The target is a helix-turn-helix transcriptional regulator from Escherichia coli, or possibly one domain of it. Its site combines a helical face, strands and adjoining loops, with exposed aromatic, aliphatic and positively charged side chains.

Target sequence: TRFPHLVSGFFVGGNMEPKLLRVDQVLELLNISRSKLYKLLNTEPVFPRPIKLGGMLYFIPEEIDEFINLQRRVKR

The starting design is a helical minibinder of 88 residues: GPAERLRELLRLIRRHPRFREAGEGFERAVAESDEDLDDEDLEAIAFTELAWTLREQGLAEGVEPPWSIADPDERHRALLAIAERAAQ

Every structure and outcome here is computed rather than measured, with each change judged by how a predictive model rates the interface. All replacements are in the binder, and each mutant is compared with the reference, the best design up to that point.

What does p.Glu35Thr do? The binder's Glu35 sits in a loop and hydrogen-bonds to the backbone of the target's Arg34 and Ser35, and to the serine's side chain. The mutant comes out behind in the prediction and is dropped. Threonine makes no lasting target contact, probably because its short side chain cannot reach those partners.

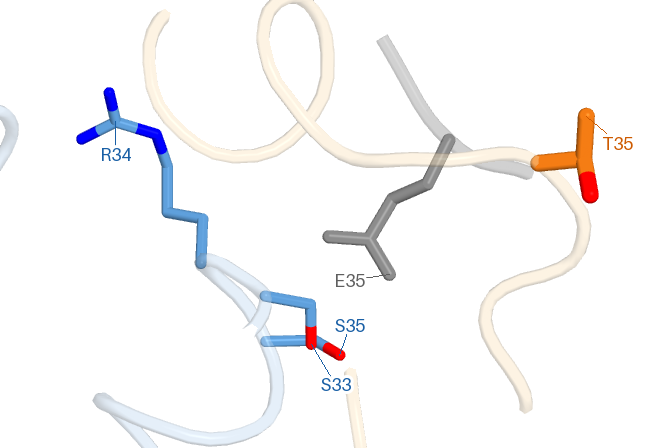
The site of p.Glu35Thr, with the old side chain in gray, the new one in orange, and the target's Ser33, Arg34 and Ser35 in blue. In every panel, a dashed line is a polar contact in that particular model; the discussion ignores those that don't recur across predictions.

How does p.Thr48Phe fare? Thr48, in the binder's third helix, rests against the target's Tyr38 and hydrogen-bonds to its Asn42. Predicted binding is stronger, and this mutant becomes the reference. Phenylalanine gives up the hydrogen bond but reaches across the target's Tyr38, Leu41, Pro50 and Leu57, and covering this hydrophobic patch probably outweighs the loss. Other contacts shift too: the binder's Asp41 gains a hydrogen bond to the target's Ser35, and its Glu32 no longer lies close to the target's like-charged Asp24.

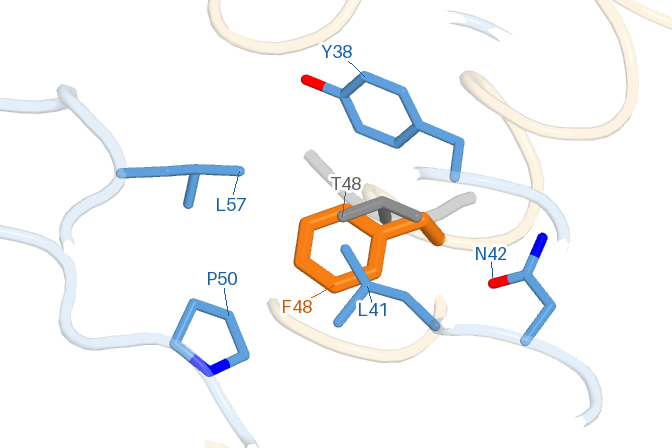
The p.Thr48Phe replacement beside the target's Tyr38, Leu41, Asn42, Pro50 and Leu57.

What follows from p.Leu12Phe/p.Ile45Met/p.Glu64Pro? Ile45, in the third helix, touches the target's Tyr38, while Leu12 in the first helix and Glu64 in a loop have no steady target contact. Predicted affinity increases, and all three replacements are carried forward. The longer, flexible methionine meets the target's Arg34 and Ser35 as well as Tyr38, and the binder's Trp67 now touches the target's Pro45. Phe12 and Pro64 stay off the interface. Methionine is the visible candidate, but the others could help by shaping the fold.

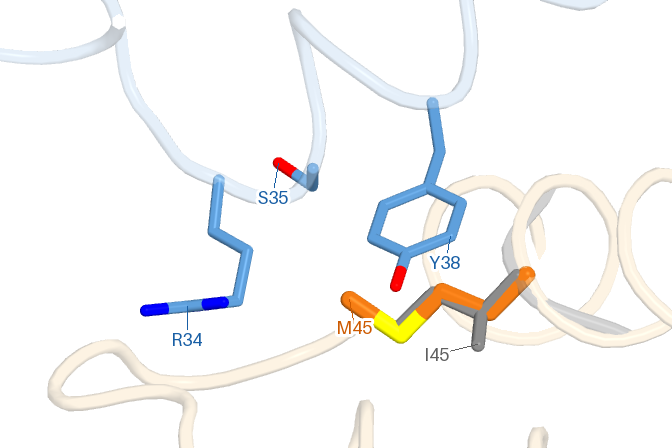
The p.Ile45Met replacement with the target's Arg34, Ser35 and Tyr38.

And p.Ala29Leu/p.Ala44Val/p.Glu49Asp? Ala29, in the second helix, and Ala44, in the third, both lie against the target's Tyr38, with Ala44 also meeting its Lys39 and Asn42. The binder's Glu49 forms a salt bridge with the target's Lys52. This mutant is predicted to bind far more weakly and is discarded. The model cannot place it reliably, so its contacts are unknown. Larger side chains may crowd the tyrosine, and aspartate may fall short of the lysine.

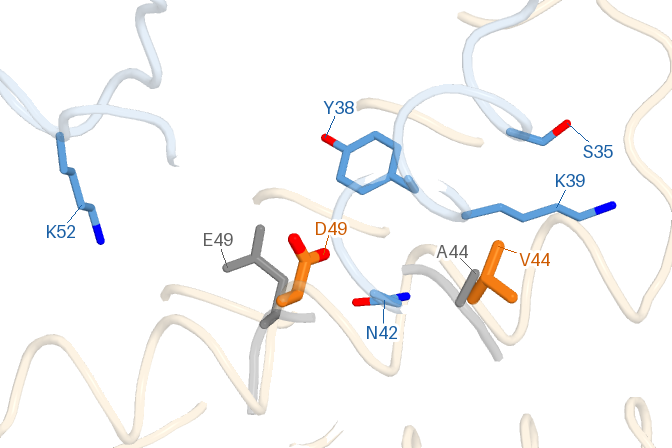
The p.Ala44Val/p.Glu49Asp replacements with the target's Ser35, Tyr38, Lys39, Asn42 and Lys52.

What about p.Glu32Leu/p.Leu37Met/p.Phe48Leu/p.Glu49Asp? Glu32, in the second helix, forms a salt bridge and a backbone hydrogen bond with the target's Arg34, and the loop residue Leu37 grazes the target's Ser35. The binder's Phe48 covers the hydrophobic patch, and its Glu49 pairs with the target's Lys52. Predicted affinity decreases sharply, so the reference stands. No dependable arrangement emerges. Leucine is hydrophobic but may cover less of the patch than a ring does, and both salt bridges are disturbed at the same time.

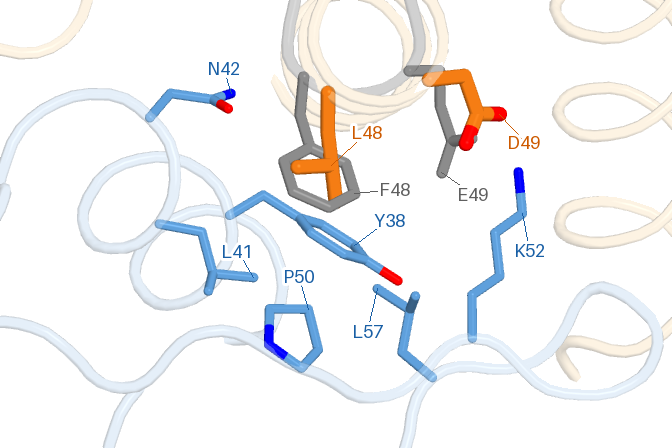
The p.Phe48Leu/p.Glu49Asp replacements amid the target's Tyr38, Leu41, Pro50, Lys52 and Leu57.

Where does p.Leu37Tyr/p.Glu40Lys/p.Phe48Leu/p.Glu49Pro lead? Besides the three positions just described, it changes Glu40, which lies in the third helix against the target's Lys39. The mutant falls far behind in the prediction and is set aside, with no trustworthy model of its complex. Lysine would face a like charge, and proline both removes a salt-bridge partner and tends to break helices. Either could add to the cost of losing the ring.

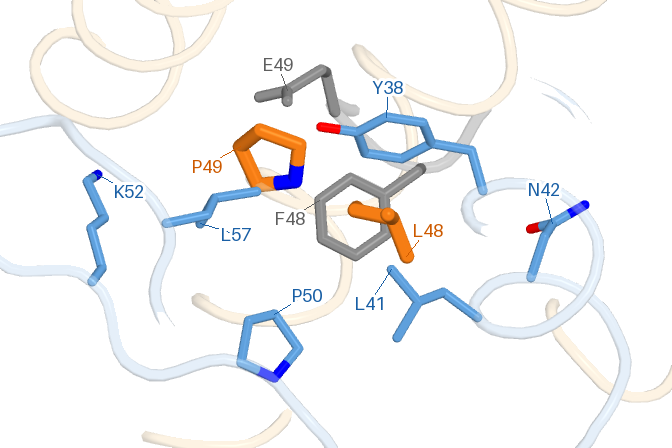
The p.Phe48Leu/p.Glu49Pro replacements near the target's Tyr38, Leu41, Pro50, Lys52 and Leu57.

What happens with p.Arg28Pro/p.Ala29Ser/p.Asp41Asn/p.Met45Phe? Arg28, in the second helix, hydrogen-bonds to the backbone of the target's Gly55 and leans on its Met56. The binder's Asp41 engages the target's Ser35 and forms a salt bridge with its Lys39, while the binder's Ala29 and Met45 both touch the target's Tyr38. Predicted binding is much weaker, and nothing is kept. The binder's placement is too uncertain to interpret, though proline in a helix, a neutralized acid and a rigid ring replacing methionine are all plausible causes.

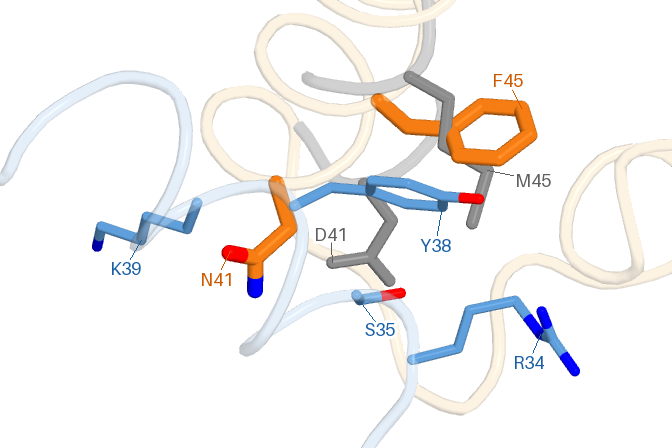
The p.Asp41Asn/p.Met45Phe replacements with the target's Arg34, Ser35, Tyr38 and Lys39.

Does p.Ala3Gly make a difference? Ala3 is near the start of the first helix and has no regular contact with the target. The prediction is essentially unchanged, and the reference stays. Glycine makes no contact either, and its flexibility probably matters little so near the chain's end.

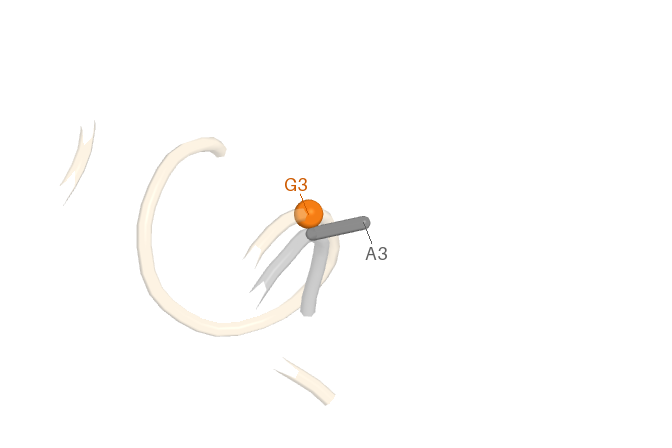
The p.Ala3Gly replacement, with no target residue close enough to be drawn.

What is the effect of p.Glu32Lys? The binder's Glu32 touches the target's Arg34, pairing with its charge and making a backbone hydrogen bond. Predicted affinity is about level, so glutamate remains. Lysine lies along the target's Arg34 and Met56, while the binder's Arg28 loses touch with that methionine. This salt bridge therefore seems dispensable, perhaps because packing by lysine's long carbon chain compensates.

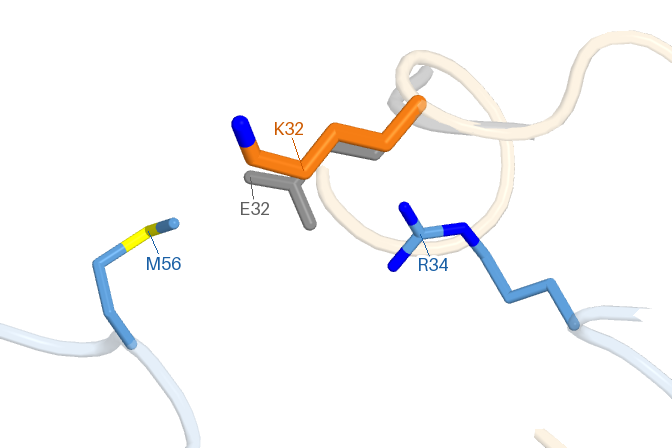
The p.Glu32Lys replacement beside the target's Arg34 and Met56.

How does p.Pro2Ser/p.Ala3Gly/p.Trp67Thr/p.Ile82Leu compare? Trp67, in a binder loop, touches the target's Thr43 and Pro45. Pro2 and Ala3 in the first helix and Ile82 in the fourth make no steady target contact. The mutant is predicted to bind more tightly and becomes the reference, with all four replacements. Threonine meets the target's Asn42, Thr43, Glu44 and Pro45, and the binder's Glu40 gains a salt bridge with the target's Lys39. The other new residues remain off the interface. A smaller side chain may let the loop settle closer, although this replacement is never tested alone.

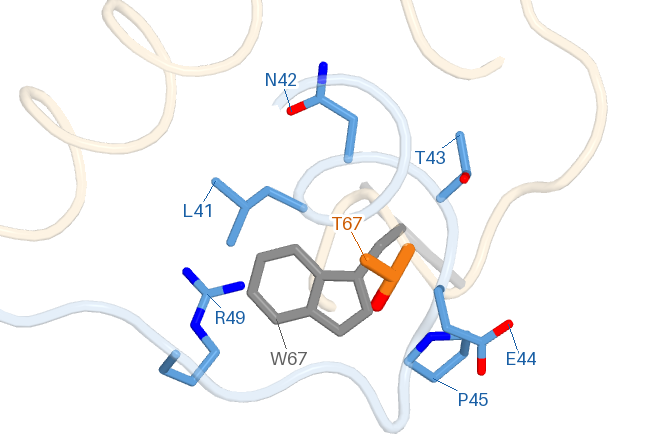
The p.Trp67Thr replacement with the target's Asn42, Thr43, Glu44 and Pro45.

What comes of p.Glu35Asp/p.Phe48Thr/p.Arg75Phe? The binder's Glu35 hydrogen-bonds to the target's Arg34 and Ser35, and its Phe48 spans the patch. Arg75, in the fourth helix, only brushes the target's Asn42 and Thr43. Predicted affinity decreases greatly, and the mutant is dropped. Aspartate hydrogen-bonds to the target's Ser33 and Ser35, and Phe75 just reaches its Asn42. Threonine bonds to that asparagine again and still touches the target's Tyr38, but leaves Leu41, Pro50 and Leu57. Uncovering them probably contributes, given the earlier result at position 48.

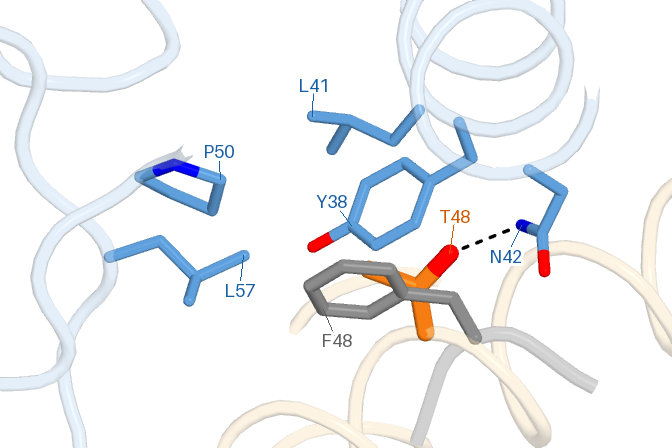
The p.Phe48Thr replacement with the target's Tyr38, Leu41, Asn42, Pro50 and Leu57.

And p.Arg28Glu/p.Phe47Ile/p.Phe48Asp/p.Pro66Asp? The binder's Arg28 holds the target's Gly55 and Met56, and its Phe48 lies on the patch. Phe47 in the third helix rests on the target's Asn42, which the loop residue Pro66 skims. This mutant comes out far behind in the prediction and is not kept. It has no reliable docked structure. Burying aspartate against hydrophobic residues would be costly, and glutamate cannot donate a hydrogen bond as arginine does.

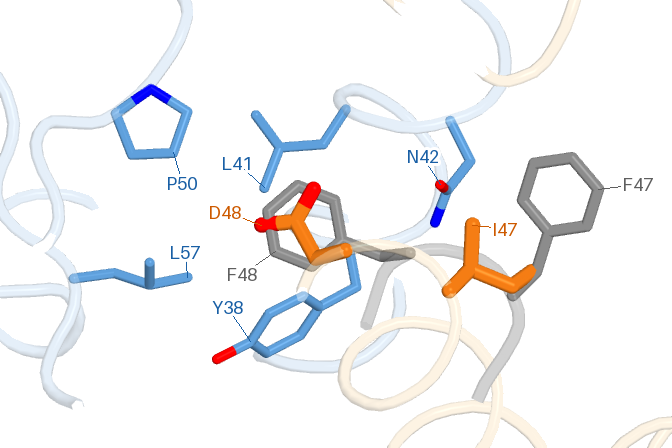
The p.Phe47Ile/p.Phe48Asp replacements near the target's Tyr38, Leu41, Asn42, Pro50 and Leu57.

What does p.Asp41Glu/p.Phe47Leu/p.Phe48Ser/p.Glu49Ile do to the third helix's interface? In order, the old residues meet the target's Ser35 and Lys39, its Asn42, its hydrophobic patch and its Lys52. Predicted binding is far weaker, leaving the reference in place. The model settles on no convincing complex. Serine is probably too small and polar for the patch, and isoleucine cannot form a salt bridge, but their effects cannot be separated from the rest.

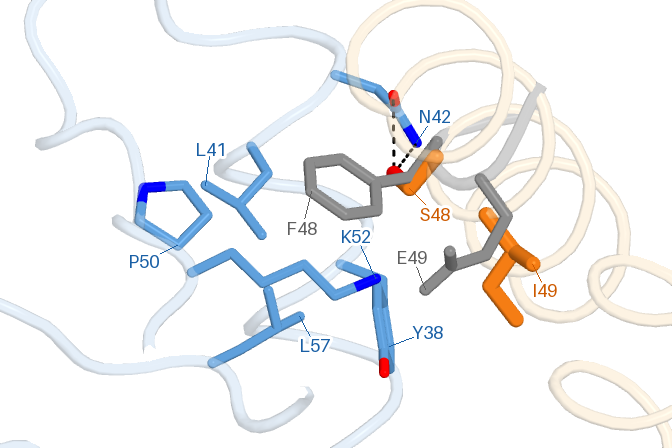
The p.Phe48Ser/p.Glu49Ile replacements amid the target's Tyr38, Leu41, Pro50, Lys52 and Leu57.

How does p.Arg75Glu turn out? The binder's Arg75 makes only glancing contact with the target's Asn42 and Thr43. The mutant is predicted to bind much more weakly and is discarded. Glutamate has no steady target contact, and the binder's Thr67 loses the target's Asn42, Glu44 and Pro45. Arginine may help position that loop, or its charge may suit the vicinity of the target's Glu44. A residue can evidently matter more than its direct contacts suggest.

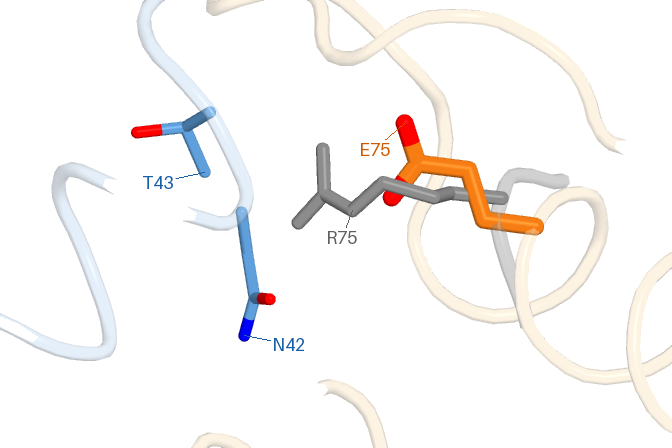
The p.Arg75Glu replacement with the target's Asn42 and Thr43.

What of p.Arg28His/p.Ala44Met/p.Phe48His/p.Glu49Asp? The binder's Arg28 bonds to the target's Gly55, its Ala44 sits against the target's Tyr38 and Lys39, its Phe48 covers the patch, and its Glu49 pairs with the target's Lys52. Predicted affinity decreases steeply, and the reference holds. With the binder's position unresolved, causes are conjectural: histidine is a smaller, more polar ring than phenylalanine, and methionine may not fit where alanine does.

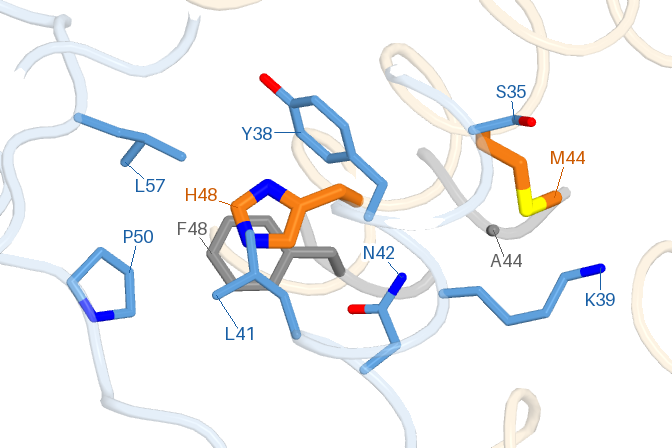
The p.Ala44Met/p.Phe48His replacements with the target's Tyr38, Lys39, Leu41, Asn42, Pro50 and Leu57.

How does p.Glu35Met behave? The binder's Glu35 supplies hydrogen bonds to the target's Arg34 and Ser35. The prediction puts this mutant far behind, so glutamate stays. Methionine finds no stable contact, the binder's Glu32 loses its backbone hydrogen bond to the target's Arg34, and its Met45 leaves the target's Ser35. Taken with the threonine mutant, this suggests that the position needs both reach and a good hydrogen-bond acceptor.

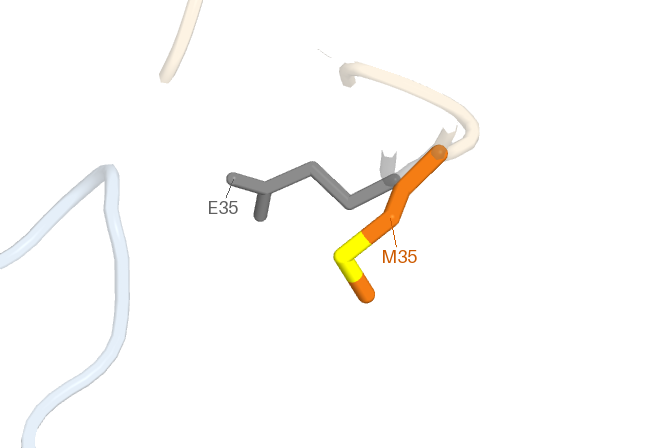
The p.Glu35Met replacement, with the old binder laid onto the new pose and no target residue near enough to be drawn.

What results from p.Met45Ile/p.Phe48Thr/p.Arg55Glu? The binder's Met45 touches the target's Arg34, Ser35 and Tyr38, and its Phe48 spans the patch. Arg55, also in the third helix, lies near the target's like-charged Arg49. Predicted binding is much weaker, and the mutant is dropped. Isoleucine and threonine pack only against the target's Tyr38, though threonine also hydrogen-bonds to its Asn42. Glu55 finds no partner, and the binder's Glu32 and Glu35 lose backbone-mediated hydrogen bonds with the target's Arg34. Any relief of repulsion seems outweighed by the lost contacts.

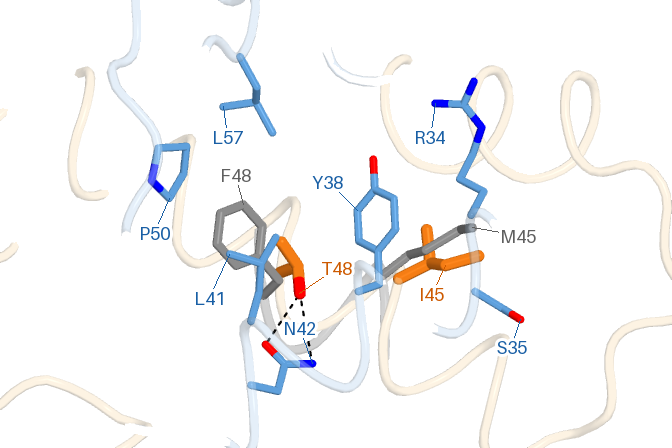
The p.Met45Ile/p.Phe48Thr replacements with the target's Arg34, Ser35, Tyr38, Leu41, Pro50 and Leu57.

And what about p.Arg28Lys/p.Glu32Val/p.Arg55Ala? The binder's Arg28 engages the target's Gly55 and Met56, its Glu32 pairs with the target's Arg34, and its Arg55 neighbors the target's Arg49. Predicted affinity decreases, and the reference is retained. Lysine touches only the target's Met56, valine merely rests on its Arg34, and alanine makes no contact. Since position 32 tolerates a charge reversal, the lost hydrogen bond to the target's Gly55 is a reasonable suspect, though it is not isolated.

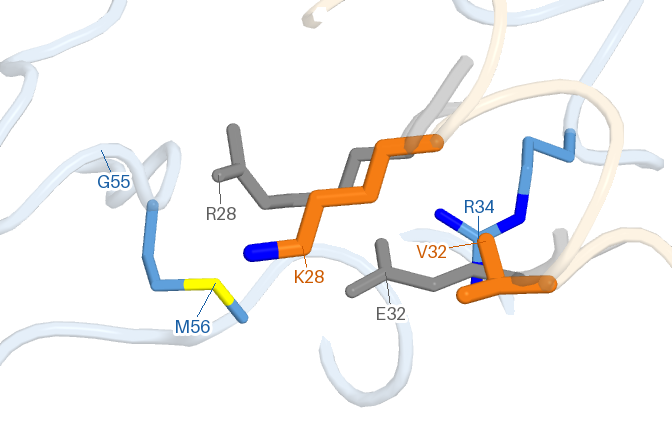
The p.Arg28Lys/p.Glu32Val replacements with the target's Arg34, Gly55 and Met56.

The best design overall carries p.Pro2Ser/p.Ala3Gly/p.Leu12Phe/p.Ile45Met/p.Thr48Phe/p.Glu64Pro/p.Trp67Thr/p.Ile82Leu. It comes out far ahead of the start in the prediction, and its interface is modelled with confidence.

Its sequence is: GSGERLRELLRFIRRHPRFREAGEGFERAVAESDEDLDDEDLEAMAFFELAWTLREQGLAEGVPPPTSIADPDERHRALLALAERAAQ

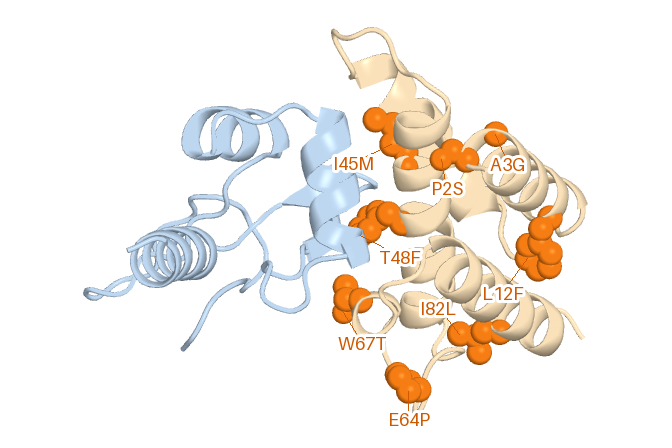
The whole final complex, with the target in pale blue, the binder in pale orange, and side chains that differ from the start as orange spheres.

So what does this target want from a binder? The predictions favor phenylalanine at binder position 48, covering the target's Tyr38, Leu41, Pro50 and Leu57, and glutamate at binder position 35, hydrogen-bonding to the target's Arg34 and Ser35. They also favor arginine over glutamate at binder position 75. Single replacements support each of these preferences.

With less certainty, because the changes come in groups, they favor flexible methionine at binder position 45, compact threonine at 67, and small alanines at 29 and 44 beside the target's Tyr38. The same goes for the binder's Arg28 at the target's Gly55, and for acids at binder positions 40, 41 and 49 facing the target's Lys39 and Lys52. Binder positions 3 and 32 show some tolerance. The predictions argue against small or polar residues on the hydrophobic patch, against losing the acceptor at binder position 35, and against changing several established contacts at once.